# Editing a nanobody against ribosomal protein uL5

The target is large ribosomal subunit protein uL5 from unclassified Candidatus Micrarchaeota.

Target sequence: MREILIDKVTVNIGVGTGGEALENAEKLLSELTGVKPVRTLAKKRNPVFKLRPGMEIGVKATLRKGKAEEFLKKAFASKKNTIPASAFDNMGNFSIGVKEYIDFPGAKYNPKIGMFGFDVCVTLRRRGYRVSRRKIAKSKIGKKHRITKEEAMEFVKNKFGVTIEGG

Starting nanobody, numbered sequentially along the chain: ELQLVESGGGLVQAGGSLTVSCAASGSIGRYALWGWSRQAPGKERELVAEISQVGSTNYADTVKGRFTISRDNAKNTLYLQMNSLKPEDTAMYYCAALEIYSFTGDTTNYWGQGTQVTVSG

Structure prediction before any mutation:
């Protein structure tokens, strides 16, 4: 079995409006991650909250390699190194919700920015896998390539010492 | 999946006040916007109030100055204080939340079951 690795850590703040809220979320994410965030555009109309395709509705930052691991350790610490089994999906990826950014180690409240939560989304991969050679039904390739929920939970426990509840 | 449960609806005389609330099963900070929509019989749902993560609010013109949206992040609860109620405010009031999937730009709306507000006279 090829080794499981962290492919990326994506940090997301969904905002839903432009202006000050979006600018503050962008500043916060830049400070938390040390990288320049990108703005997320609405994909489809949302008539309930009056969103149109192409509107700027959030910010995200993608971390790789050492920055990803460092950030993820802090995210686990913000949850007292305990996450629910329900945080993992069927592809072995998982997410951590940080309710308020002041819960994140090293973060301090900034009244100019206000208060946001954020999501930390972790994509796992297997070492050395290449997908691009065939246009085969996803189910065949996906099954051999897929990281199971159980494998992902074991990886997280072993690498980060995290407790998983309700699994 | 996020569950929303509204409460506090009822019958109120015109000119009166009422507060409705919405209990959320999950952390409020994970959702981009929170709001109250209403639907009168035979009409489309109308967003009447919304509140952002920074506490910025927006209101429909028909309720501006009379309704106040607020939230308590510690209790995962959203509120709508309704003052100077009119018969036209009679509707089913729904709590709503907006989830944004940053890497795709997709959005999802979550709704509660609603709480009925009836304004008589």
């Amino acid at each position: 079995m090829r080794e499981i690795l962290i492919d990326k850590v994506t940090v997301n703040i969904g905002v839903g409006t432009g202006g000050e809220a979006l600018e503050n979320a962008e500043k916060l994410l830049s400070e938390l991650t040390g990288v320049k965030p990108v703005r997320t555009l609405a994909k489809k109309r949302n008539p309930v909250f009056k969103l149109r395709p192409g509107m700027e509705i959030g910010v995200k930052a993608t971390l790789r390699k050492g920055k990803a691991e460092e950030f993820l350790k802090k995210a686990f610490a913000s949850k007292k190194n305990t996450i629910p089994a329900s945080a993992f999906d069927n592809m072995g990826n998982f997410s951590i919700g940080v309710k308020e950014y002041i819960d994140f180690p090293g973060a301090k409240y900034n009244p100019k920015i206000g208060m946001f939560g954020f999501d930390v989304c972790v994509t796992l991969r297997r070492r050395g896998y290449r997908v691009s050679r065939r246009k085969i039904a996803k189910s065949k390739i996906g099954k051999k390539h897929r990281i199971t929920k159980e494998e992902a939970m074991e990886f997280v426990k072993n690498k980060f010492g995290v407790t998983i509840e309700g699994g | 999946e996020l569950q929303l449960v509204e409460s506090g609806g009822g019958l109120v005389q015109a000119g009166g006040s009422l507060t409705v609330s919405c209990a959320a099963s999950g952390s409020i900070g994970r959702y981009a916007l929170w709001g109250w929509s209403r639907q009168a019989p035979g009409k489309e749902r109308e967003l009447v109030a919304e509140i952002s993560q920074v506490g910025s609010t927006n209101y429909a013109d028909t309720v501006k100055g009379r309704f106040t949206i607020s939230r308590d992040n510690a209790k995962n609860t959203l509120y709508l204080q309704m003052n100077s109620l009119k018969p036209e405010d009679t509707a089913m009031y729904y709590c709503a939340a907006l989830e944004i999937y940053s890497f795709t730009g997709d959005t999802t709306n979550y709704w509660g079951q609603g709480t009925q507000v009836t304004v008589s006279g």

All structures and changes in binding described here are predicted, not measured.

Step 1. The edits R30P and L98K replace the binder's Arg30, which forms a salt bridge from CDR1 to target Asp119, and Leu98, which rests in CDR3 against target Phe49 and Leu51. In this variant, predicted recognition of the target is far poorer than in the starting design, which remains the baseline. No reliable binding pose emerges. Losing the salt bridge or placing a charge against hydrophobic residues could each be responsible.

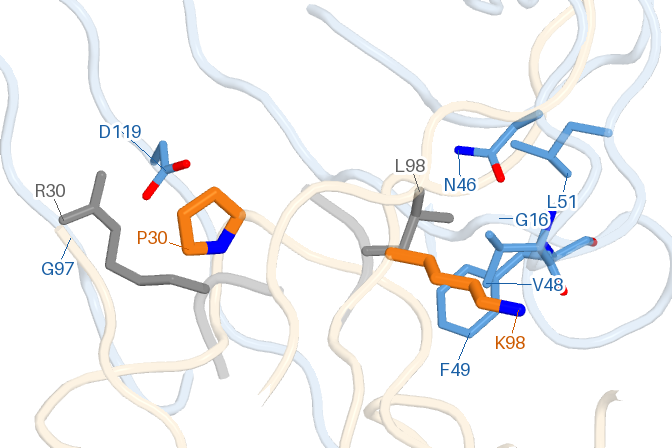
L98K and R30P are overlaid on the earlier pose, with old side chains gray, new ones orange, and target residues, including Phe49, Leu51 and Asp119, blue. Each close-up shows one of several predicted models, with close polar atoms joined by dashes; the text follows the consensus of the predictions, so the two can differ.

Step 2. L33I alters a CDR1 leucine touching target Gly16, Thr17 and Phe49, while N109Y alters a CDR3 asparagine that hydrogen-bonds to target Asn46 and touches Val48 and Phe49. Were the binder to take on both, the expected result would be a loss of binding. The pose shifts: Ile33 meets target Val15 instead, and Tyr109 keeps its neighbours without the hydrogen bond. Binder Gly105 and Thr107 also lose their bonds to target Lys43 and Asn46, suggesting that CDR3 is unseated.

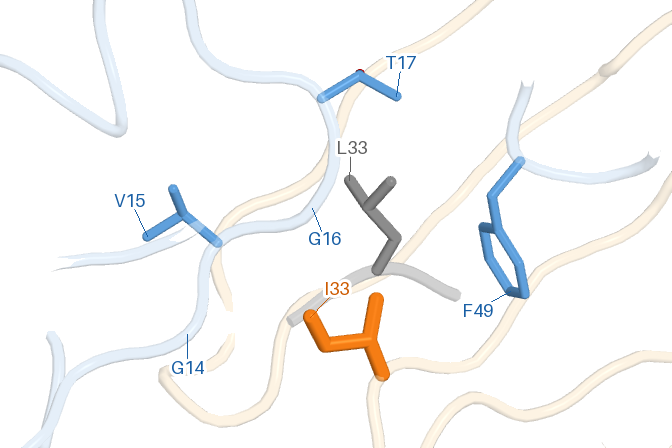
L33I is shown with target Val15, Gly16, Thr17 and Phe49.

Step 3. L98Q and T104E change the leucine lying against target Phe49 and Leu51, and a CDR3 threonine that only grazes target Lys43. The computed binding outcome, relative to the baseline, is a large loss. The variant cannot be placed on the target with confidence. Since Thr104 contributes little contact, the polar replacement of Leu98 is the likelier cause.

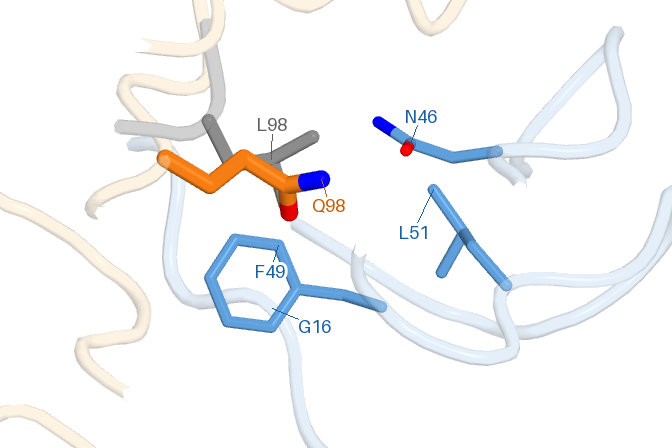
L98Q is shown with target Asn46, Phe49 and Leu51.

Step 4. L98R, S102T, T104I and G105R all fall in CDR3. Leu98 and Thr104 sit as before, Ser102 hydrogen-bonds to target Asn12, and Gly105 pairs its backbone with that of target Lys43. It would seem that these edits leave predicted affinity far lower. No dependable pose is found and no edit can be singled out, although a charge at position 98 is again suspect.

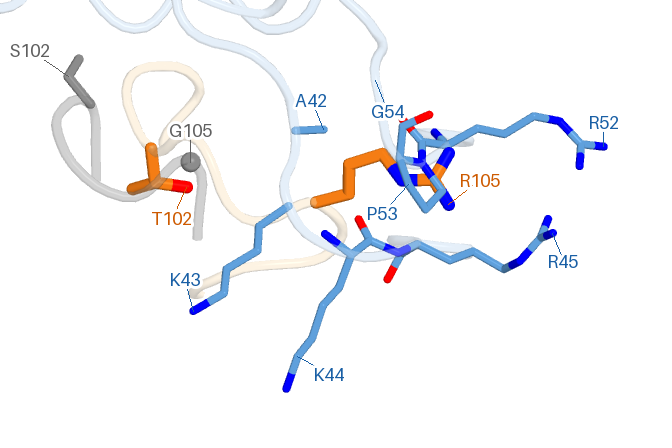
S102T and G105R are overlaid on the earlier pose, with target Ala42, Lys43 and Lys44.

Step 5. Consider I100V and F103N in CDR3, where Ile100 lies against target Gly14 and Ile57 and Phe103 scarcely reaches target Lys60. The pair greatly helps predicted binding and enters the baseline. Val100 keeps the same partners, and the Asn103 backbone hydrogen-bonds to target Asn12 and Lys60, although binder Leu47 and Asn109 lose touch with target Phe49. Smaller side chains may let the loop settle closer to the target's strands.

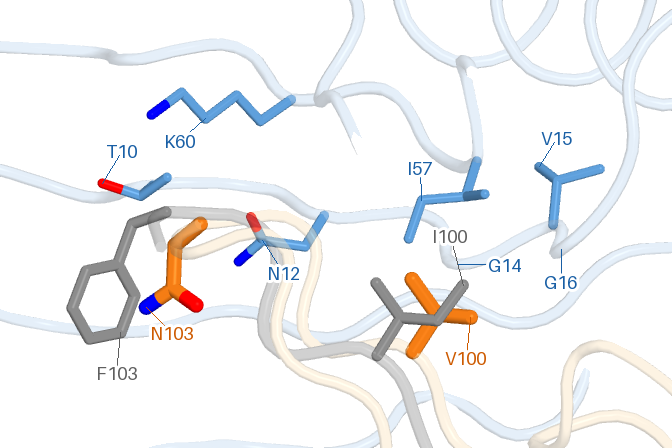
I100V and F103N are shown with target Asn12, Gly14, Ile57 and Lys60.

Step 6. G29T and D106Y replace residues at the margins of the current interface: Gly29 in CDR1 brushes target Lys99 and Gly117, and Asp106 in CDR3 brushes target Lys43. In this variant, modelled recognition is improved over the baseline, and both edits are kept. Thr29 hydrogen-bonds to the backbone of target Lys99 and touches Glu100, while Tyr106 lies along target Lys43 and Lys44. Aromatic rings suit the hydrocarbon stems of lysines, so either edit could contribute.

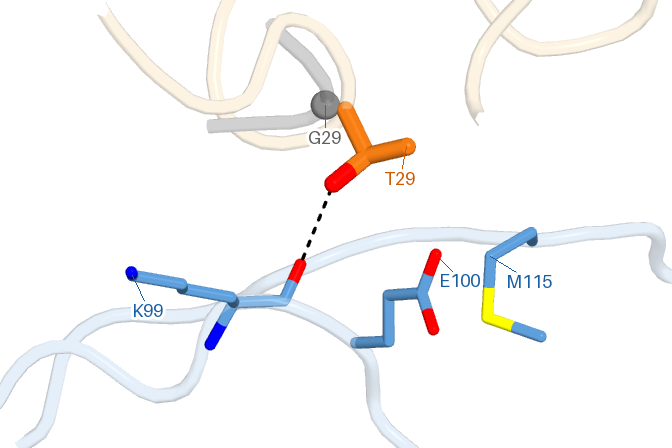
G29T is shown with target Lys99, Glu100 and Met115.

Step 7. R30H and G35F, both in CDR1, replace the arginine paired with target Asp119 and a glycine in faint contact with target Phe49. Were the binder to adopt them, the predicted result would be a severe loss of binding. No trustworthy pose remains to explain it. A mostly neutral histidine probably cannot sustain the salt bridge, and phenylalanine may not fit where glycine does.

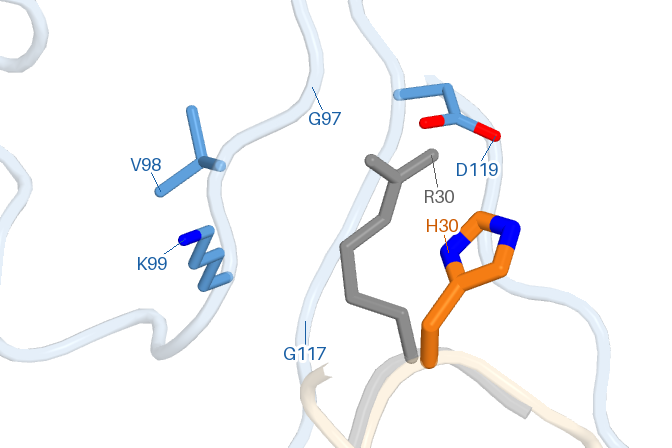
R30H is overlaid on the earlier pose, with target Gly97, Gly117 and Asp119.

Step 8. S52N changes a CDR2 serine that skims target Thr17 and Ala21. S102A changes a serine that now touches target Asn12 and Gly58, hydrogen-bonds to the backbone of Ile13 and Gly14, and bonds through its own backbone to Thr40. The computed binding outcome is about even, so the baseline stands. Asn52 bonds to target Thr17, while Ala102 keeps the Thr40 bond and nestles against Asn12, Ile13 and Gly58. With other contacts gained and lost, the hydroxyl of Ser102 appears dispensable, or its loss is offset.

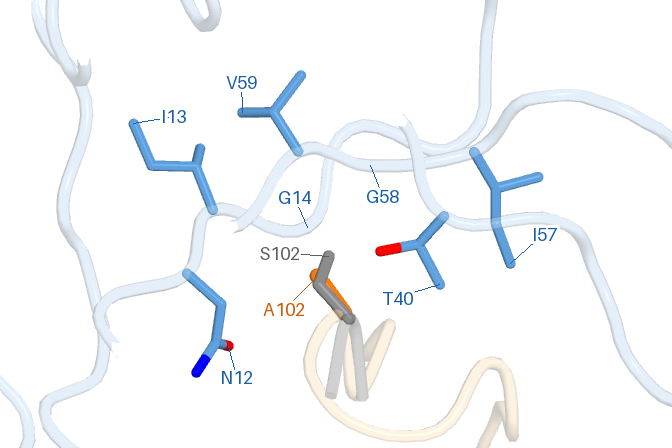
S102A is shown with target Asn12, Ile13, Thr40 and Gly58.

Step 9. T29D and R30N replace the threonine bonded to the backbone of target Lys99 and the arginine bridging to target Asp119. It would seem that they leave modelled affinity much lower. Both new residues make only glancing contact, and binder Ser102 and Asn103 lose bonds to target Gly14 and Asn12. Removing a positive charge and adding a negative one near Asp119 plausibly turns attraction into repulsion.

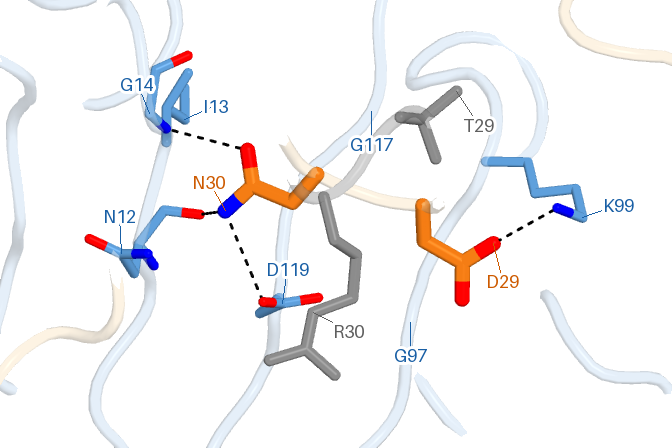
T29D and R30N are shown with target Lys99, Gly117 and Asp119, the old binder overlaid on the new pose.

Step 10. Consider S102A with N103Y: Ser102 bonds to the target backbone at Ile13 and Gly14, and the Asn103 backbone bonds to target Asn12. The pair hardly changes predicted binding and is not kept. Ala102 retains the backbone bond to target Thr40. Tyr103 hydrogen-bonds to target Lys8, touches Thr10 and bonds through its backbone to Lys60. Reliance on backbone contacts may explain why position 103 accepts such a different side chain.

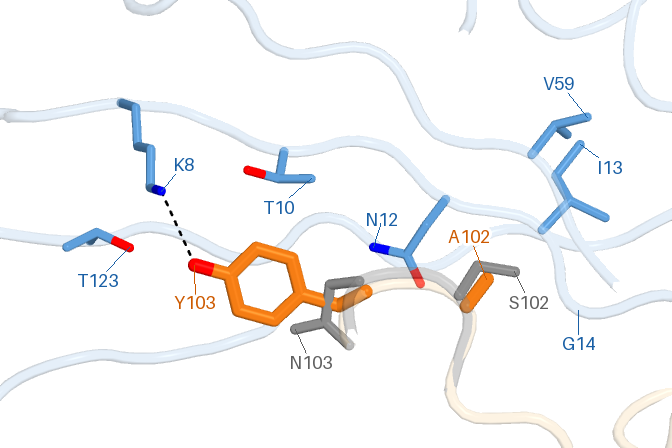
S102A and N103Y are shown with target Lys8, Thr10, Asn12 and Ile13.

Step 11. L98T shortens the side chain covering target Phe49 and Leu51, and S102M enlarges the one bonded to target Ile13 and Gly14. In this variant, predicted recognition is far poorer than in the baseline. Thr98 keeps Phe49 and bonds to target Asn46 but gives up Leu51, while Met102 extends to target Thr40 and Lys60. Binder Thr29 and Gln53 lose their bonds to the target backbone. Polarity at 98, crowding at 102, or both may unsettle the fit.

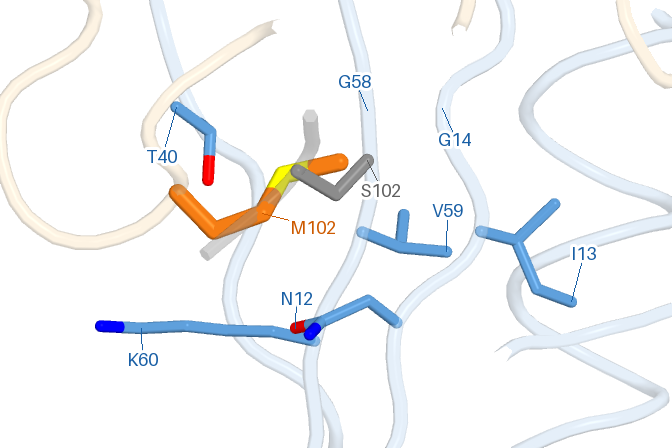
S102M is shown with target Asn12, Thr40, Gly58 and Lys60.

Step 12. Q53N, V54I, E99K and S102A arrive together. In CDR2, Gln53 bonds to the backbone of target Gly14 and touches Phe116, and Val54 touches target Glu20, Ala21 and Phe116. In CDR3, Glu99 has no stable partner, and Ser102 bonds to target Ile13, Gly14 and Thr40. Were the binder to take on all four, the expected result would be improved binding, so they join the baseline. Asn53 loses the Gly14 bond, Ile54 keeps the same neighbours, Ala102 holds Thr40, and binder Thr29 gains a backbone bond to target Gly117. The binder's new Lys99 forms a salt bridge with target Asp119, making this charge reversal a plausible, though not isolated, source of the gain.

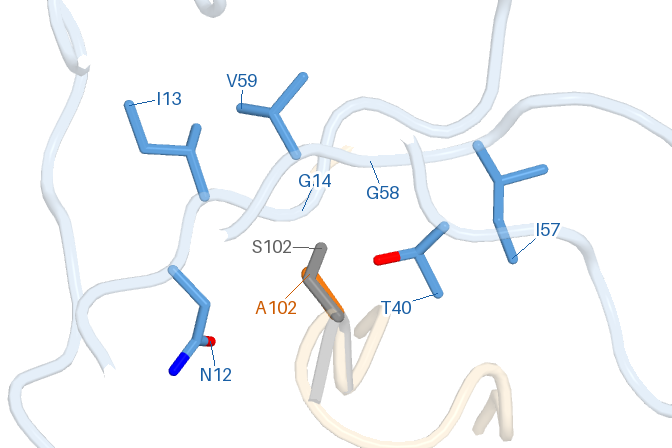
S102A is shown with target Asn12, Ile13, Gly14 and Thr40.

Step 13. G105W and Y106M replace the glycine paired with the backbone of target Lys43 and the tyrosine lying along Lys43 and Lys44. Against the baseline, the modelled binding outcome is a heavy loss. Trp105 touches Lys43 without the backbone bond, Met106 finds no lasting contact, and binder Ala102 releases target Thr40 and Gly58. The loop may need glycine's flexibility, tyrosine's ring, or both.

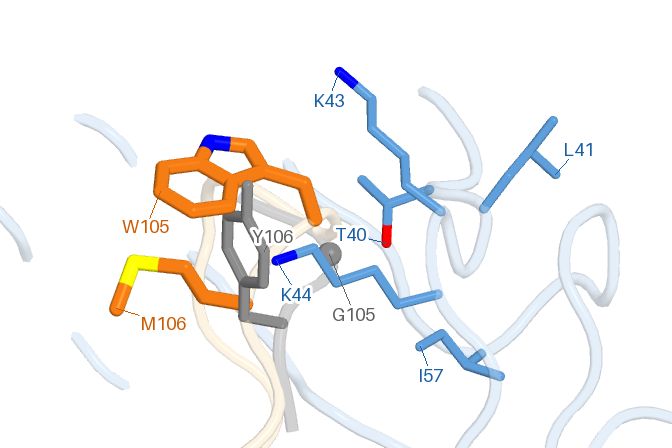
G105W and Y106M are shown with target Thr40, Lys43 and Lys44.

Step 14. I28M and R30M alter CDR1, where Ile28 has no consistent target contact and Arg30 touches target Gly97 and Lys99 while bridging to Asp119. It would seem that they leave predicted affinity higher, and both are carried forward. Met28 remains unengaged, while Met30 lies across target Gly97, Lys99 and Gly117. Unlike the earlier replacements of Arg30, this one comes with binder Lys99 already paired to Asp119, which may free position 30 for a long, uncharged side chain.

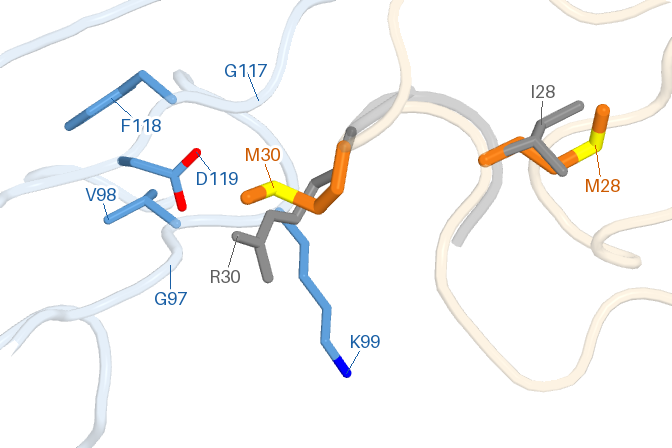
R30M and I28M are shown with target Gly97, Lys99, Gly117 and Asp119.

Step 15. Consider S52L and V100F, which enlarge a serine just reaching target Ala21 and the valine seated on target Gly14 and Ile57. They badly hurt computed binding. Leu52 meets target Thr17, and Phe100 adds target Thr40, Leu41 and Gly58 to its neighbours, but binder Ile54, Leu98 and Ala102 lose target Glu20, Leu51 and Gly58, respectively. The added bulk probably props the surfaces apart.

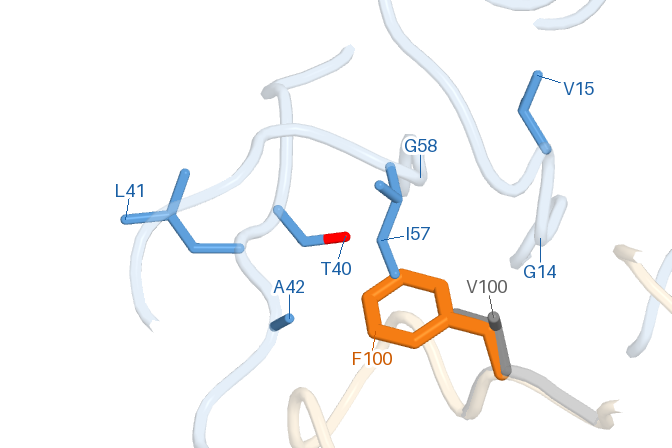
V100F is shown with target Gly14, Thr40, Leu41 and Ile57.

Step 16. K99N and V100N replace the binder lysine paired with target Asp119 and the valine against target Gly14 and Ile57. In this variant, expected recognition is much poorer than in the baseline. Asn99 has no regular partner, Asn100 trades hydrophobic packing for a bond to the Gly14 backbone, and binder Leu98 slips off target Leu51. With Arg30 already gone, Asp119 is left without a salt bridge, which likely compounds the lost packing.

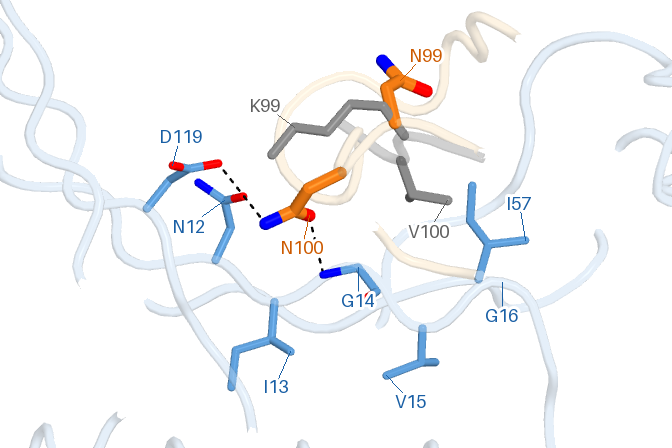
V100N and K99N are shown with target Gly14, Ile57 and Asp119.

Step 17. N53Q and I54V restore the original CDR2, replacing an asparagine on target Phe116 and an isoleucine on target Glu20, Ala21 and Phe116. Were the binder to revert, the predicted result would be essentially no change in binding, so the baseline holds. Gln53 regains its bond to the backbone of target Gly14, while Val54 loses Glu20. Since the other variants carrying S102A also come out even, this points indirectly to E99K as the useful edit of step 12.

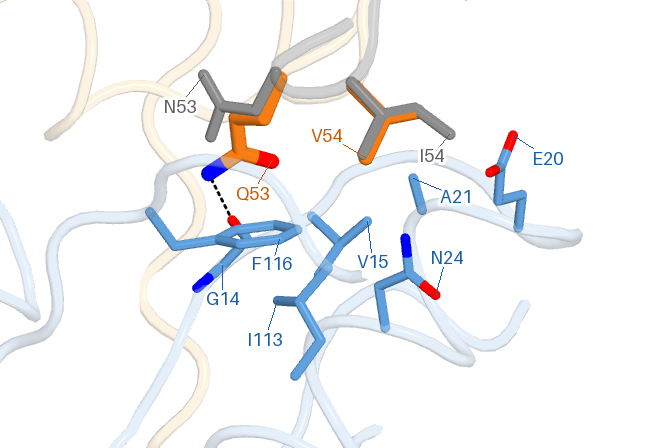
I54V and N53Q are shown with target Gly14, Glu20, Ala21 and Phe116.

Step 18. L98V and N103K change the leucine on target Phe49 and Leu51 and the asparagine whose backbone bonds to target Lys60. The computed binding outcome is a wash, and neither is kept. Val98 holds Phe49 alone, while Lys103 preserves the backbone bond and touches target Thr10 and Cys121. A smaller hydrophobic residue seems tolerable at 98, although the lysine's contacts may mask a cost.

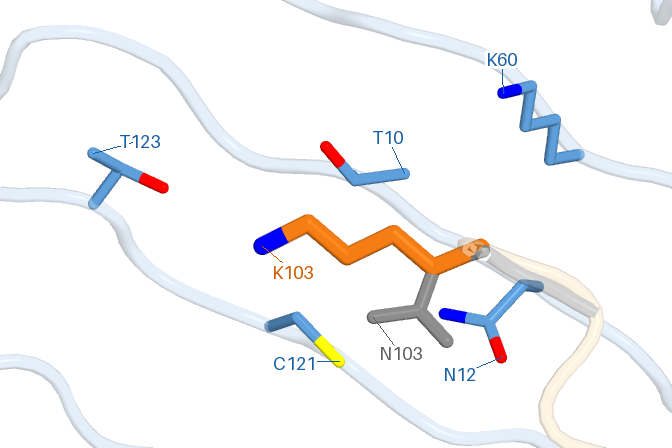
N103K is shown with target Thr10, Lys60 and Cys121.

The best design overall comes from step 14 and is predicted to bind far better than the start. It carries I28M, G29T, R30M, Q53N, V54I, E99K, I100V, S102A, F103N and D106Y.

Final sequence: ELQLVESGGGLVQAGGSLTVSCAASGSMTMYALWGWSRQAPGKERELVAEISNIGSTNYADTVKGRFTISRDNAKNTLYLQMNSLKPEDTAMYYCAALKVYANTGYTTNYWGQGTQVTVSG

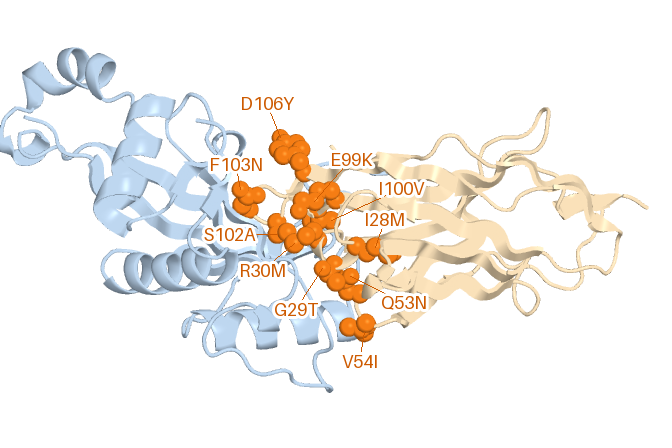
The whole final complex is shown with the target pale blue, the binder pale orange, and side chains that differ from the start as orange spheres.

The predictions favor an interface carried mainly by CDR3, though the preferences are inferred from edits made in groups. Binder position 98 suits an aliphatic residue, joining Leu33 and Ala96 around target Phe49. Position 99 suits a lysine facing target Asp119, and position 100 a compact hydrophobic residue against target Gly14 and Ile57. Alanine or serine at 102 and glycine at 105 go with intact backbone bonds to target Thr40 and Lys43. Tyrosine at 106 covers target Lys43 and Lys44, and binder Thr107 and Asn109 bond to target Asn46. In CDR1, the favored residues are threonine at 29 and, once Asp119 has another partner, methionine at 30. Positions 53 and 54 accept conservative changes over target Phe116, and 103 accepts varied side chains.

The predictions disfavor polar or charged residues at 98, bulk at 100, 102 or 105, and leaving target Asp119 without a positive partner. Extra contacts from a larger side chain are not expected to help binding when they displace the packing and backbone bonds around it.